The target is a polymerase beta nucleotidyltransferase domain-containing protein from a termite gut metagenome. Its binding site spans helices, strands and loops, and mixes aromatic and aliphatic side chains with acidic ones.

Target sequence: MHGNHTEYKSIAAMDKREAIDKVKAYKVLIKEYFPVEKVYLFGSYAKGSFREDSDIDVAVVVNHIEGDYFSIHPLLWKLRRQVDDRIEPVLIERDSDDSDFLEEVSKYGIEIG

Starting design, a 70-residue minibinder: PSYREILKERILHRKAAAFTRHLIKRVKELRAQGEEVNEEELIDYYLARFQTPVSLPELKRVIMERLAAQ

The predicted pose of the binder on its target:
Amino acid sequence: MHGNHTEYKSIAAMDKREAIDKVKAYKVLIKEYFPVEKVYLFGSYAKGSFREDSDIDVAVVVNHIEGDYFSIHPLLWKLRRQVDDRIEPVLIERDSDDSDFLEEVSKYGIEIG
Amino acid sequence: PSYREILKERILHRKAAAFTRHLIKRVKELRAQGEEVNEEELIDYYLARFQTPVSLPELKRVIMERLAAQ
Repeated sequence: MHGNHTEYKSIAAMDKREAIDKVKAYKVLIKEYFPVEKVYLFGSYAKGSFREDSDIDVAVVVNHIEGDYFSIHPLLWKLRRQVDDRIEPVLIERDSDDSDFLEEVSKYGIEIG
Repeated sequence: PSYREILKERILHRKAAAFTRHLIKRVKELRAQGEEVNEEELIDYYLARFQTPVSLPELKRVIMERLAAQ
């Protein structure tokens, strides 16, 4: 049995970098299903206040939902299982009146390119 | 309250608002097709399939409040 205890000092820095990499993979995956405009990492990982058990808060921005909202939302949660169960997706429809939250996320979050 | 608690509350209300907006649209579509629609039963149906760790009773409460305000 081999445990991985090397580089404990760098785990926090790797955790943020790892979160960004996870969200990059998630963005690629969800774009296969609908027209994602932008993806942001926000919350504790964006603020640098994350812990080992912190959620990876992900804003998924679309202009509007052309399909069935009640199918798309569960799909976002289903697809996170292929990447990391800590991912917490928040679907944002730009064309709705949700712009105050989106403005904050765009200002303080990390855009995932 | 902490930043995290405030953020969770904002996310809850955003999910409720989006759910309600799309529910109203769906109810109108179903009724136009001649379907009899009970809004609360439809909410329960969709929430059972709404895979989220957010408190489903609290989400439902906010959805019901938003519907009543329509």

The binder's first helix runs from target F42, V90 and F101 to target Y69, F70 and E93, while the loop after its second helix meets target H73 and W77. Each variant is made from, and compared with, the best design so far, called the template. All structures and binding effects described here are computed, and none has been measured.

## I11→F and T52→M

With I11→F in the first helix and T52→M in the loop, the design is predicted to bind worse. Binder I11 rests on target F42 and V90; phenylalanine leaves them for F101. Binder L7 also loses target F42, and binder R10 loses F101. The methionine keeps target W77 and adds H73. The bulky ring may disturb the helix's fit, but neither substitution is tested alone.

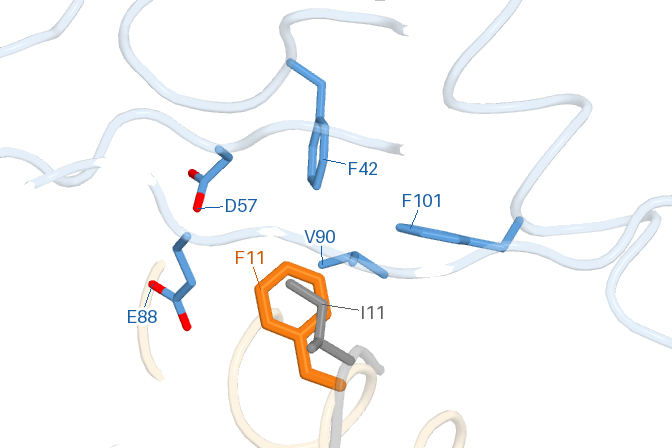
I11→F beside target F42, V90 and F101, with the old side chain gray, the new one orange and target residues blue. Here and below, any dashes link polar atoms that lie close in one sampled model; only those that persist from model to model count as bonds in the text.

## Y3→D

Y3→D, near the start of the first helix, leaves predicted binding about the same. The tyrosine lies against target K47, whereas aspartate finds no lasting partner despite its complementary charge. Binder K8 gains a salt bridge to target D55, so the lost packing may be either unimportant or offset.

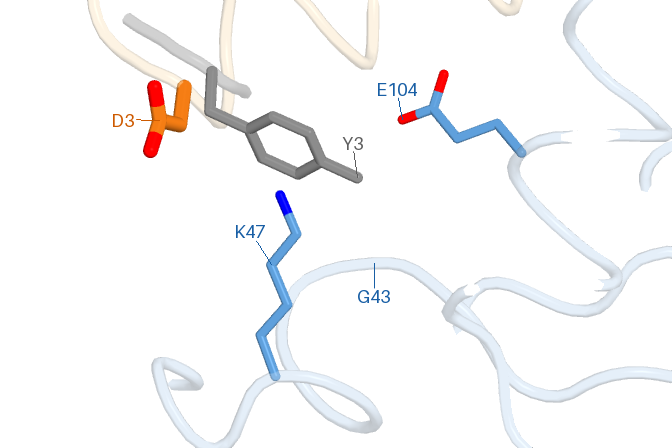
Y3→D with target G43, K47 and E104.

## R4→S and F50→Y

Combining R4→S in the first helix with F50→Y in the loop makes little difference to predicted binding. Neither residue at binder position 4 holds a steady contact. The ring at position 50 stays on target H73 and trades Y69 for P74, while binder K8 again pairs with target D55. Either aromatic ring seems acceptable here.

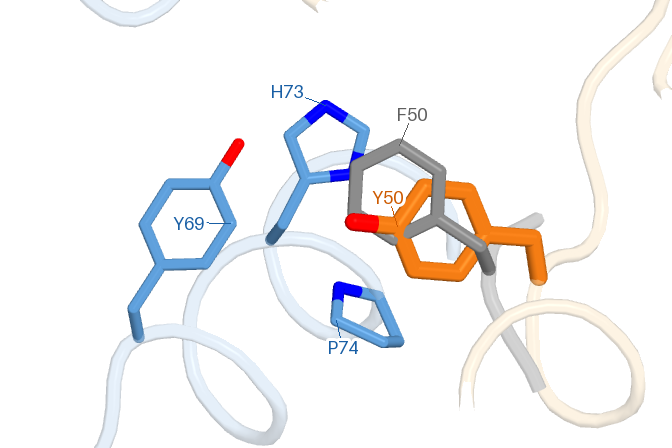
F50→Y beside target Y69, H73 and P74.

## R26→L

The variant carrying R26→L, late in the first helix, is predicted to bind worse. Both side chains only graze target F70, yet the binder shifts. Its Y3, L7 and R10 lose their packing against target K47, F42 and F101, respectively. In exchange, binder F19 gains a backbone hydrogen bond to target Y69, and binder Q51 and P53 settle against target W77 and E88. The local contacts do not explain this movement.

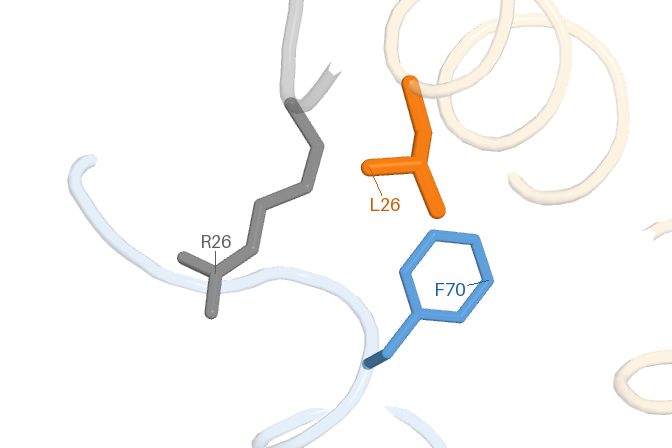
R26→L next to target F70.

## H22→K

H22→K, in the first helix, gives a variant predicted to bind far worse. The histidine sits among target I65, Y69, F70 and E93, and hydrogen-bonds to E93. With lysine, the binder cannot be placed reliably, so its contacts are unknown. A flexible charged chain is probably a poor replacement for a compact ring that supplies both packing and a hydrogen bond.

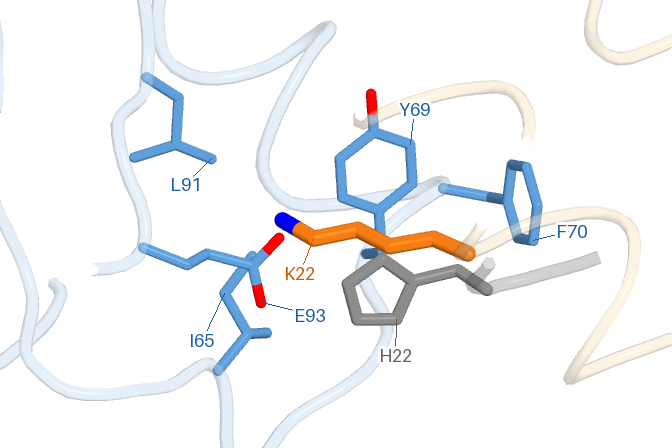
H22→K laid onto the template's pose, with target I65, Y69, F70 and E93.

## I11→W and F50→L

Together, I11→W in the first helix and F50→L in the loop worsen predicted binding. Tryptophan keeps target V90 but exchanges nonpolar F42 for acidic D57, and leucine keeps target H73 but loses Y69. Binder R10 and F19 also come away from target F101 and Y69, respectively. A large ring at position 11 again accompanies a setback, although the loop substitution could contribute.

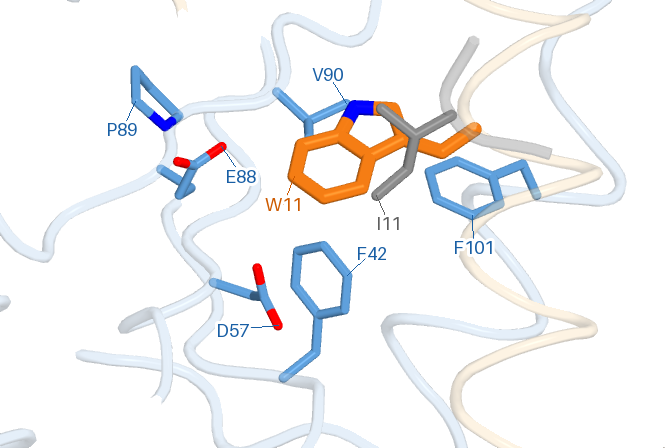
I11→W among target F42, D57, V90 and F101.

## H22→E

With H22→E, the design is predicted to bind worse. Glutamate still touches target Y69 and F70, but loses I65 and the hydrogen bond to E93, whose negative charge now lies close to its own. Repulsion plausibly contributes. Since positively charged lysine fares worse still, the likelier common cause is the loss of histidine's shape and hydrogen-bonding geometry.

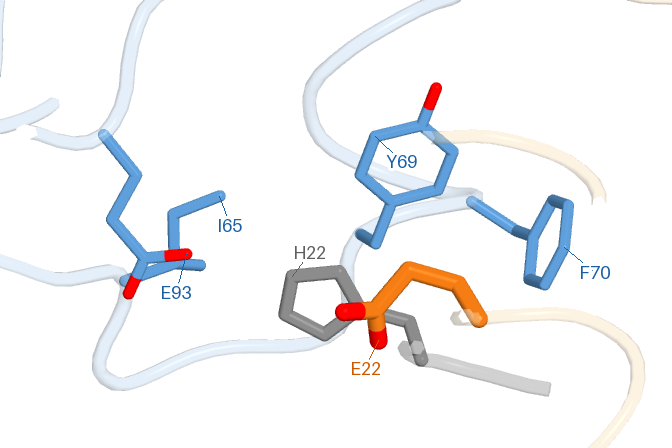
H22→E with target I65, Y69, F70 and E93.

## F19→W

Enlarging a ring in the first helix by F19→W yields a variant predicted to bind worse. Both side chains lie against target Y69 and F70, so the contacts offer no explanation. The larger indole may simply fit this aromatic surface less well.

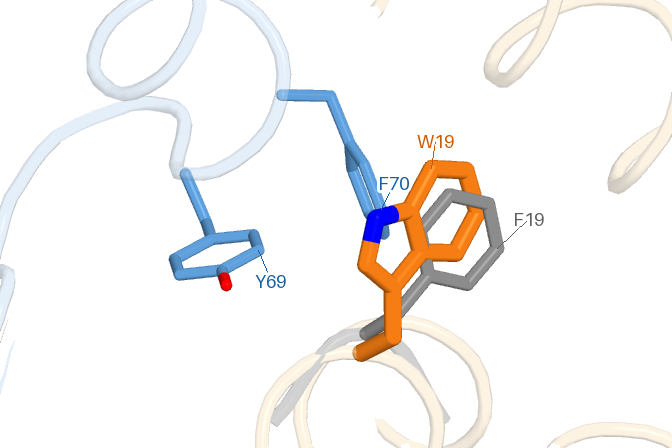
F19→W beside target Y69 and F70.

## L23→F

Predicted binding is essentially unchanged by L23→F, a turn farther along the helix. Phenylalanine rests on target F70 as leucine does, and binder Q51 and P53 gain packing against target W77 and E88. The added contacts bring no clear advantage, and the starting design remains the template.

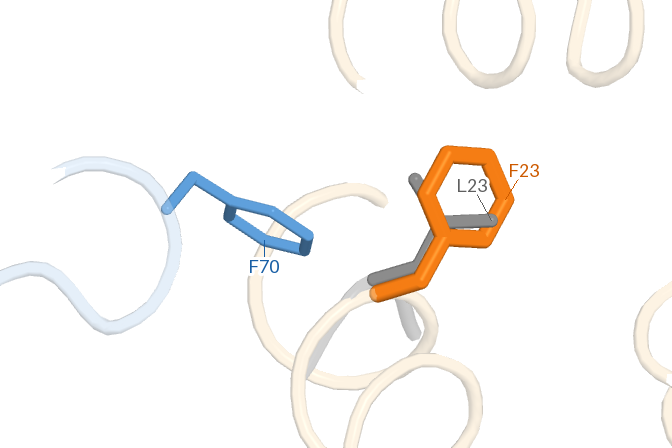
L23→F next to target F70.

## R10→G and H22→F

The variant with R10→G and H22→F, both in the first helix, is predicted to bind far worse. No dependable arrangement of the complex emerges. Glycine removes the side chain that leans on target F101 and pairs with E104, and it tends to destabilize helices. Phenylalanine keeps a ring at position 22 but cannot make histidine's hydrogen bond to target E93. Either substitution, or both, could be responsible.

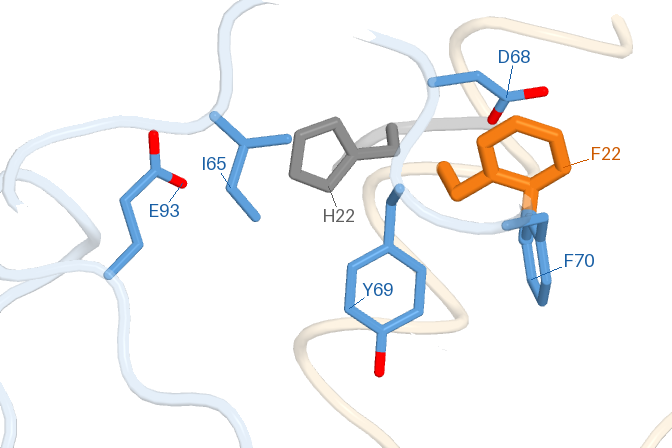
H22→F with target I65, Y69, F70 and E93.

## R14→F

R14→F, midway along the first helix, gives a variant predicted to bind better. Arginine forms a salt bridge with target D98 and touches F101. Phenylalanine gives up the bridge, keeps F101 and reaches V90 and I92 on a target strand, while binder L7 gains target G43. Covering this nonpolar patch appears to be worth more than the charge pair. This variant becomes the template.

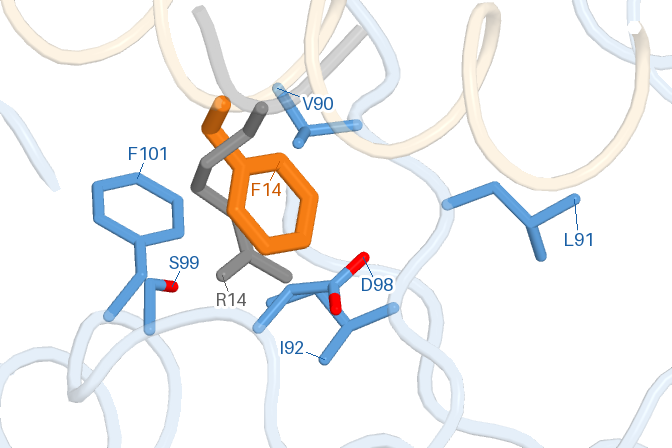
R14→F among target V90, I92, D98 and F101.

## Y3→W

With Y3→W, the design is predicted to bind about as well as the new template. Tryptophan retains the tyrosine's contacts with target G43 and K47 and adds S44. Binder R4 gains a hydrogen bond to the backbone of target S49 and binder I11 reaches target F101, but binder L7 loses G43. Given the earlier aspartate result, position 3 looks permissive. The tyrosine stays.

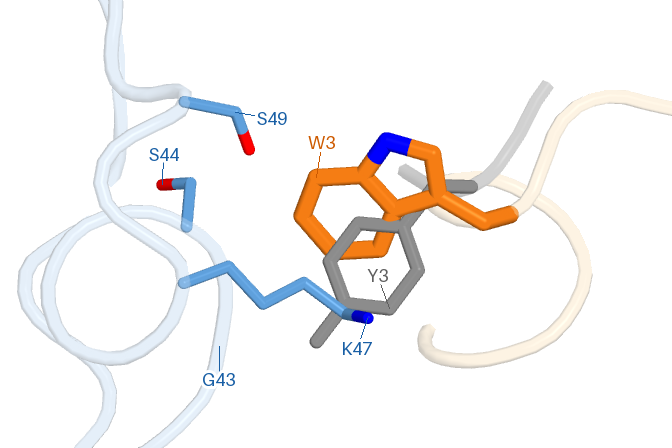
Y3→W beside target G43, S44, K47 and S49.

## R49→F

At the end of the second helix, R49→F has no appreciable effect on predicted binding. Arginine only brushes target P74, whereas phenylalanine sits against it. This small nonpolar contact apparently adds little, and the substitution is not kept.

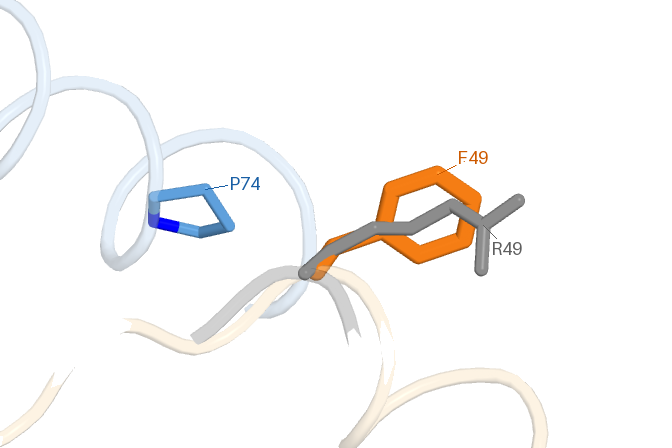
R49→F next to target P74.

## F14→V and P53→G

The variant pairing F14→V in the first helix with P53→G in the loop is predicted to bind better. Valine keeps target F101 but loses V90 and I92, and glycine only skims target W77 and E88, where proline packs. Binder L7 and T52 also lose target G43 and W77, respectively. These losses do not explain the gain. A smaller side chain or a more flexible loop might ease the fit, but their effects cannot be separated. Both substitutions enter the template.

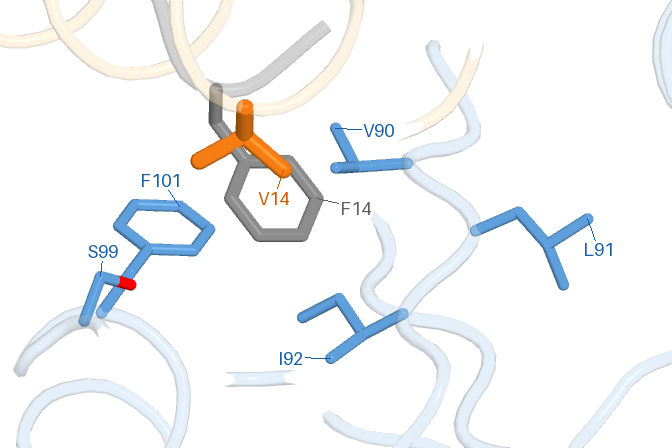
F14→V with target V90, I92 and F101.

## K15→E

After the charge reversal K15→E in the first helix, the design is predicted to bind better. Both side chains make only glancing contact with target Y69, H73, P89 and V90, and lysine also grazes W77. The gains lie elsewhere: binder K8 and R10 form salt bridges with target E88 and D100, respectively, and binder F19 regains target Y69. The effect may therefore be indirect, through the seating of the helix. The substitution is carried forward.

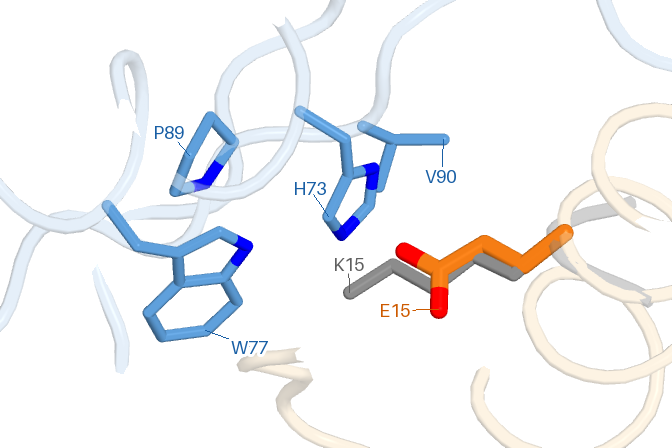
K15→E near target H73, W77, P89 and V90.

## L7→A and F19→A

Trimming the first helix's side chains with L7→A and F19→A produces a variant predicted to bind worse. Binder position 7 loses target F42 and F101, and position 19 keeps target F70 but loses Y69. Binder F50 picks up target F70, while binder R4 loses its salt bridge to target D55. Reduced hydrophobic coverage is a likely cause, though each substitution's share is unknown.

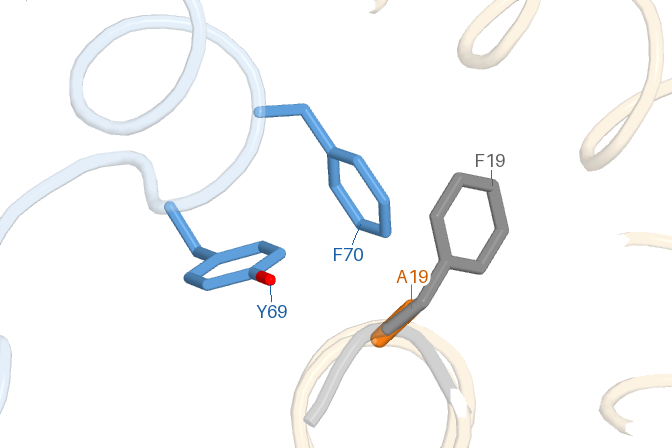
F19→A beside target Y69 and F70.

## Q51→N

Predicted binding holds steady with Q51→N in the loop. Both residues make backbone hydrogen bonds to target H73 and W77 and lie against W77. Bonds made through the backbone need not depend on side-chain length, which may explain the tolerance. The template keeps glutamine.

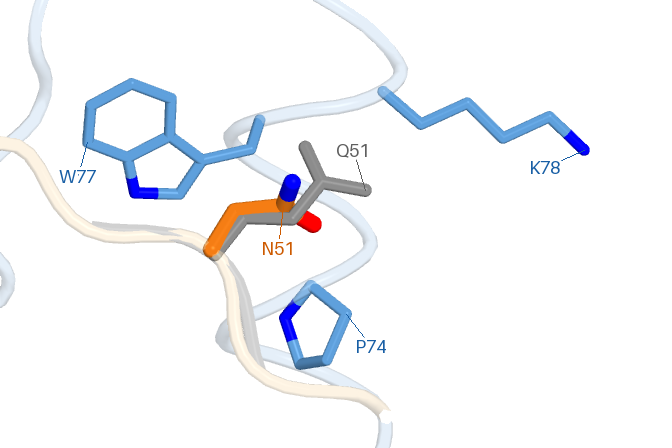
Q51→N with target P74, W77 and K78.

## A18→M

The variant with A18→M in the first helix is predicted to bind much like the template. Alanine touches only target Y69, while methionine also extends to L91, I92 and E93. Binder I11 and V14 gain target F101 and I92, respectively. There is evidently room for a longer chain, but the cost of ordering it may cancel the extra packing. Alanine stays.

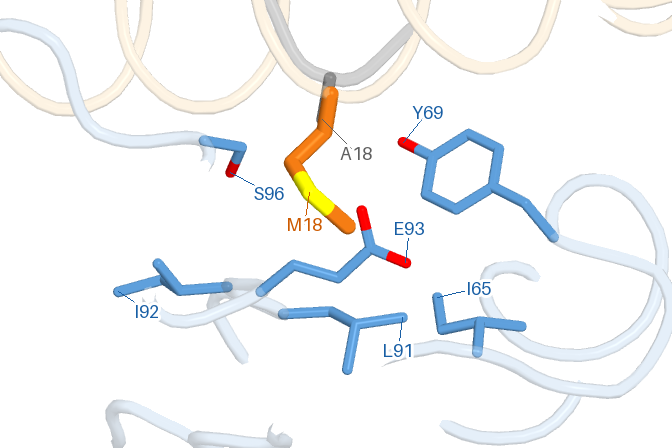
A18→M among target Y69, L91, I92 and E93.

## What the target asks of a binder

The best design overall is the template established by K15→E. It differs from the start by R14→V, K15→E and P53→G, and it is predicted to bind far better, with a confidently modelled interface.

Final sequence: PSYREILKERILHVEAAAFTRHLIKRVKELRAQGEEVNEEELIDYYLARFQTGVSLPELKRVIMERLAAQ

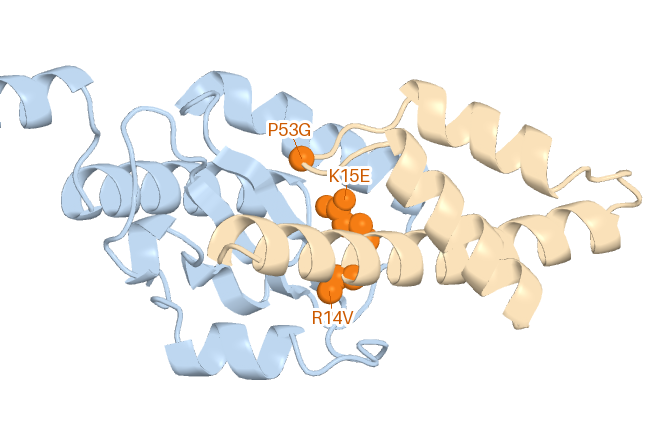
The final complex, with the target pale blue, the binder pale orange and the side chains that differ from the start as orange spheres.

The predictions favor a first helix with a well-fitted hydrophobic face: binder L7 and I11 over target F42, V90 and F101, a nonpolar residue at position 14 beside F101, and phenylalanine at position 19 on target Y69 and F70. Histidine is preferred at binder position 22, where it joins aromatic packing to a hydrogen bond with target E93.

Around this face, the favored design sets basic residues against the target's acids: binder R4 and K8 at target D55, K8 also at E88, binder R10 at target D100 and E104, binder R21 at target E93, and binder R66 at target D98. Positive charge does not help everywhere, since glutamate outperforms lysine at position 15. Binder Y46 and F50 add aromatic packing on target F70, Y69 and H73, and position 51 contributes backbone hydrogen bonds. Glycine at position 53 is supported only in combination with valine at 14.

The predictions argue against replacing binder H22, and against tryptophan at 19 or leucine at 26. Less certainly, because the substitutions come in pairs, they disfavor large rings at 11, glycine at 10 and alanines at 7 and 19. Larger or more aromatic side chains at 3, 18, 23 and 49 are tolerated, but their added contacts bring no clear gain in predicted binding.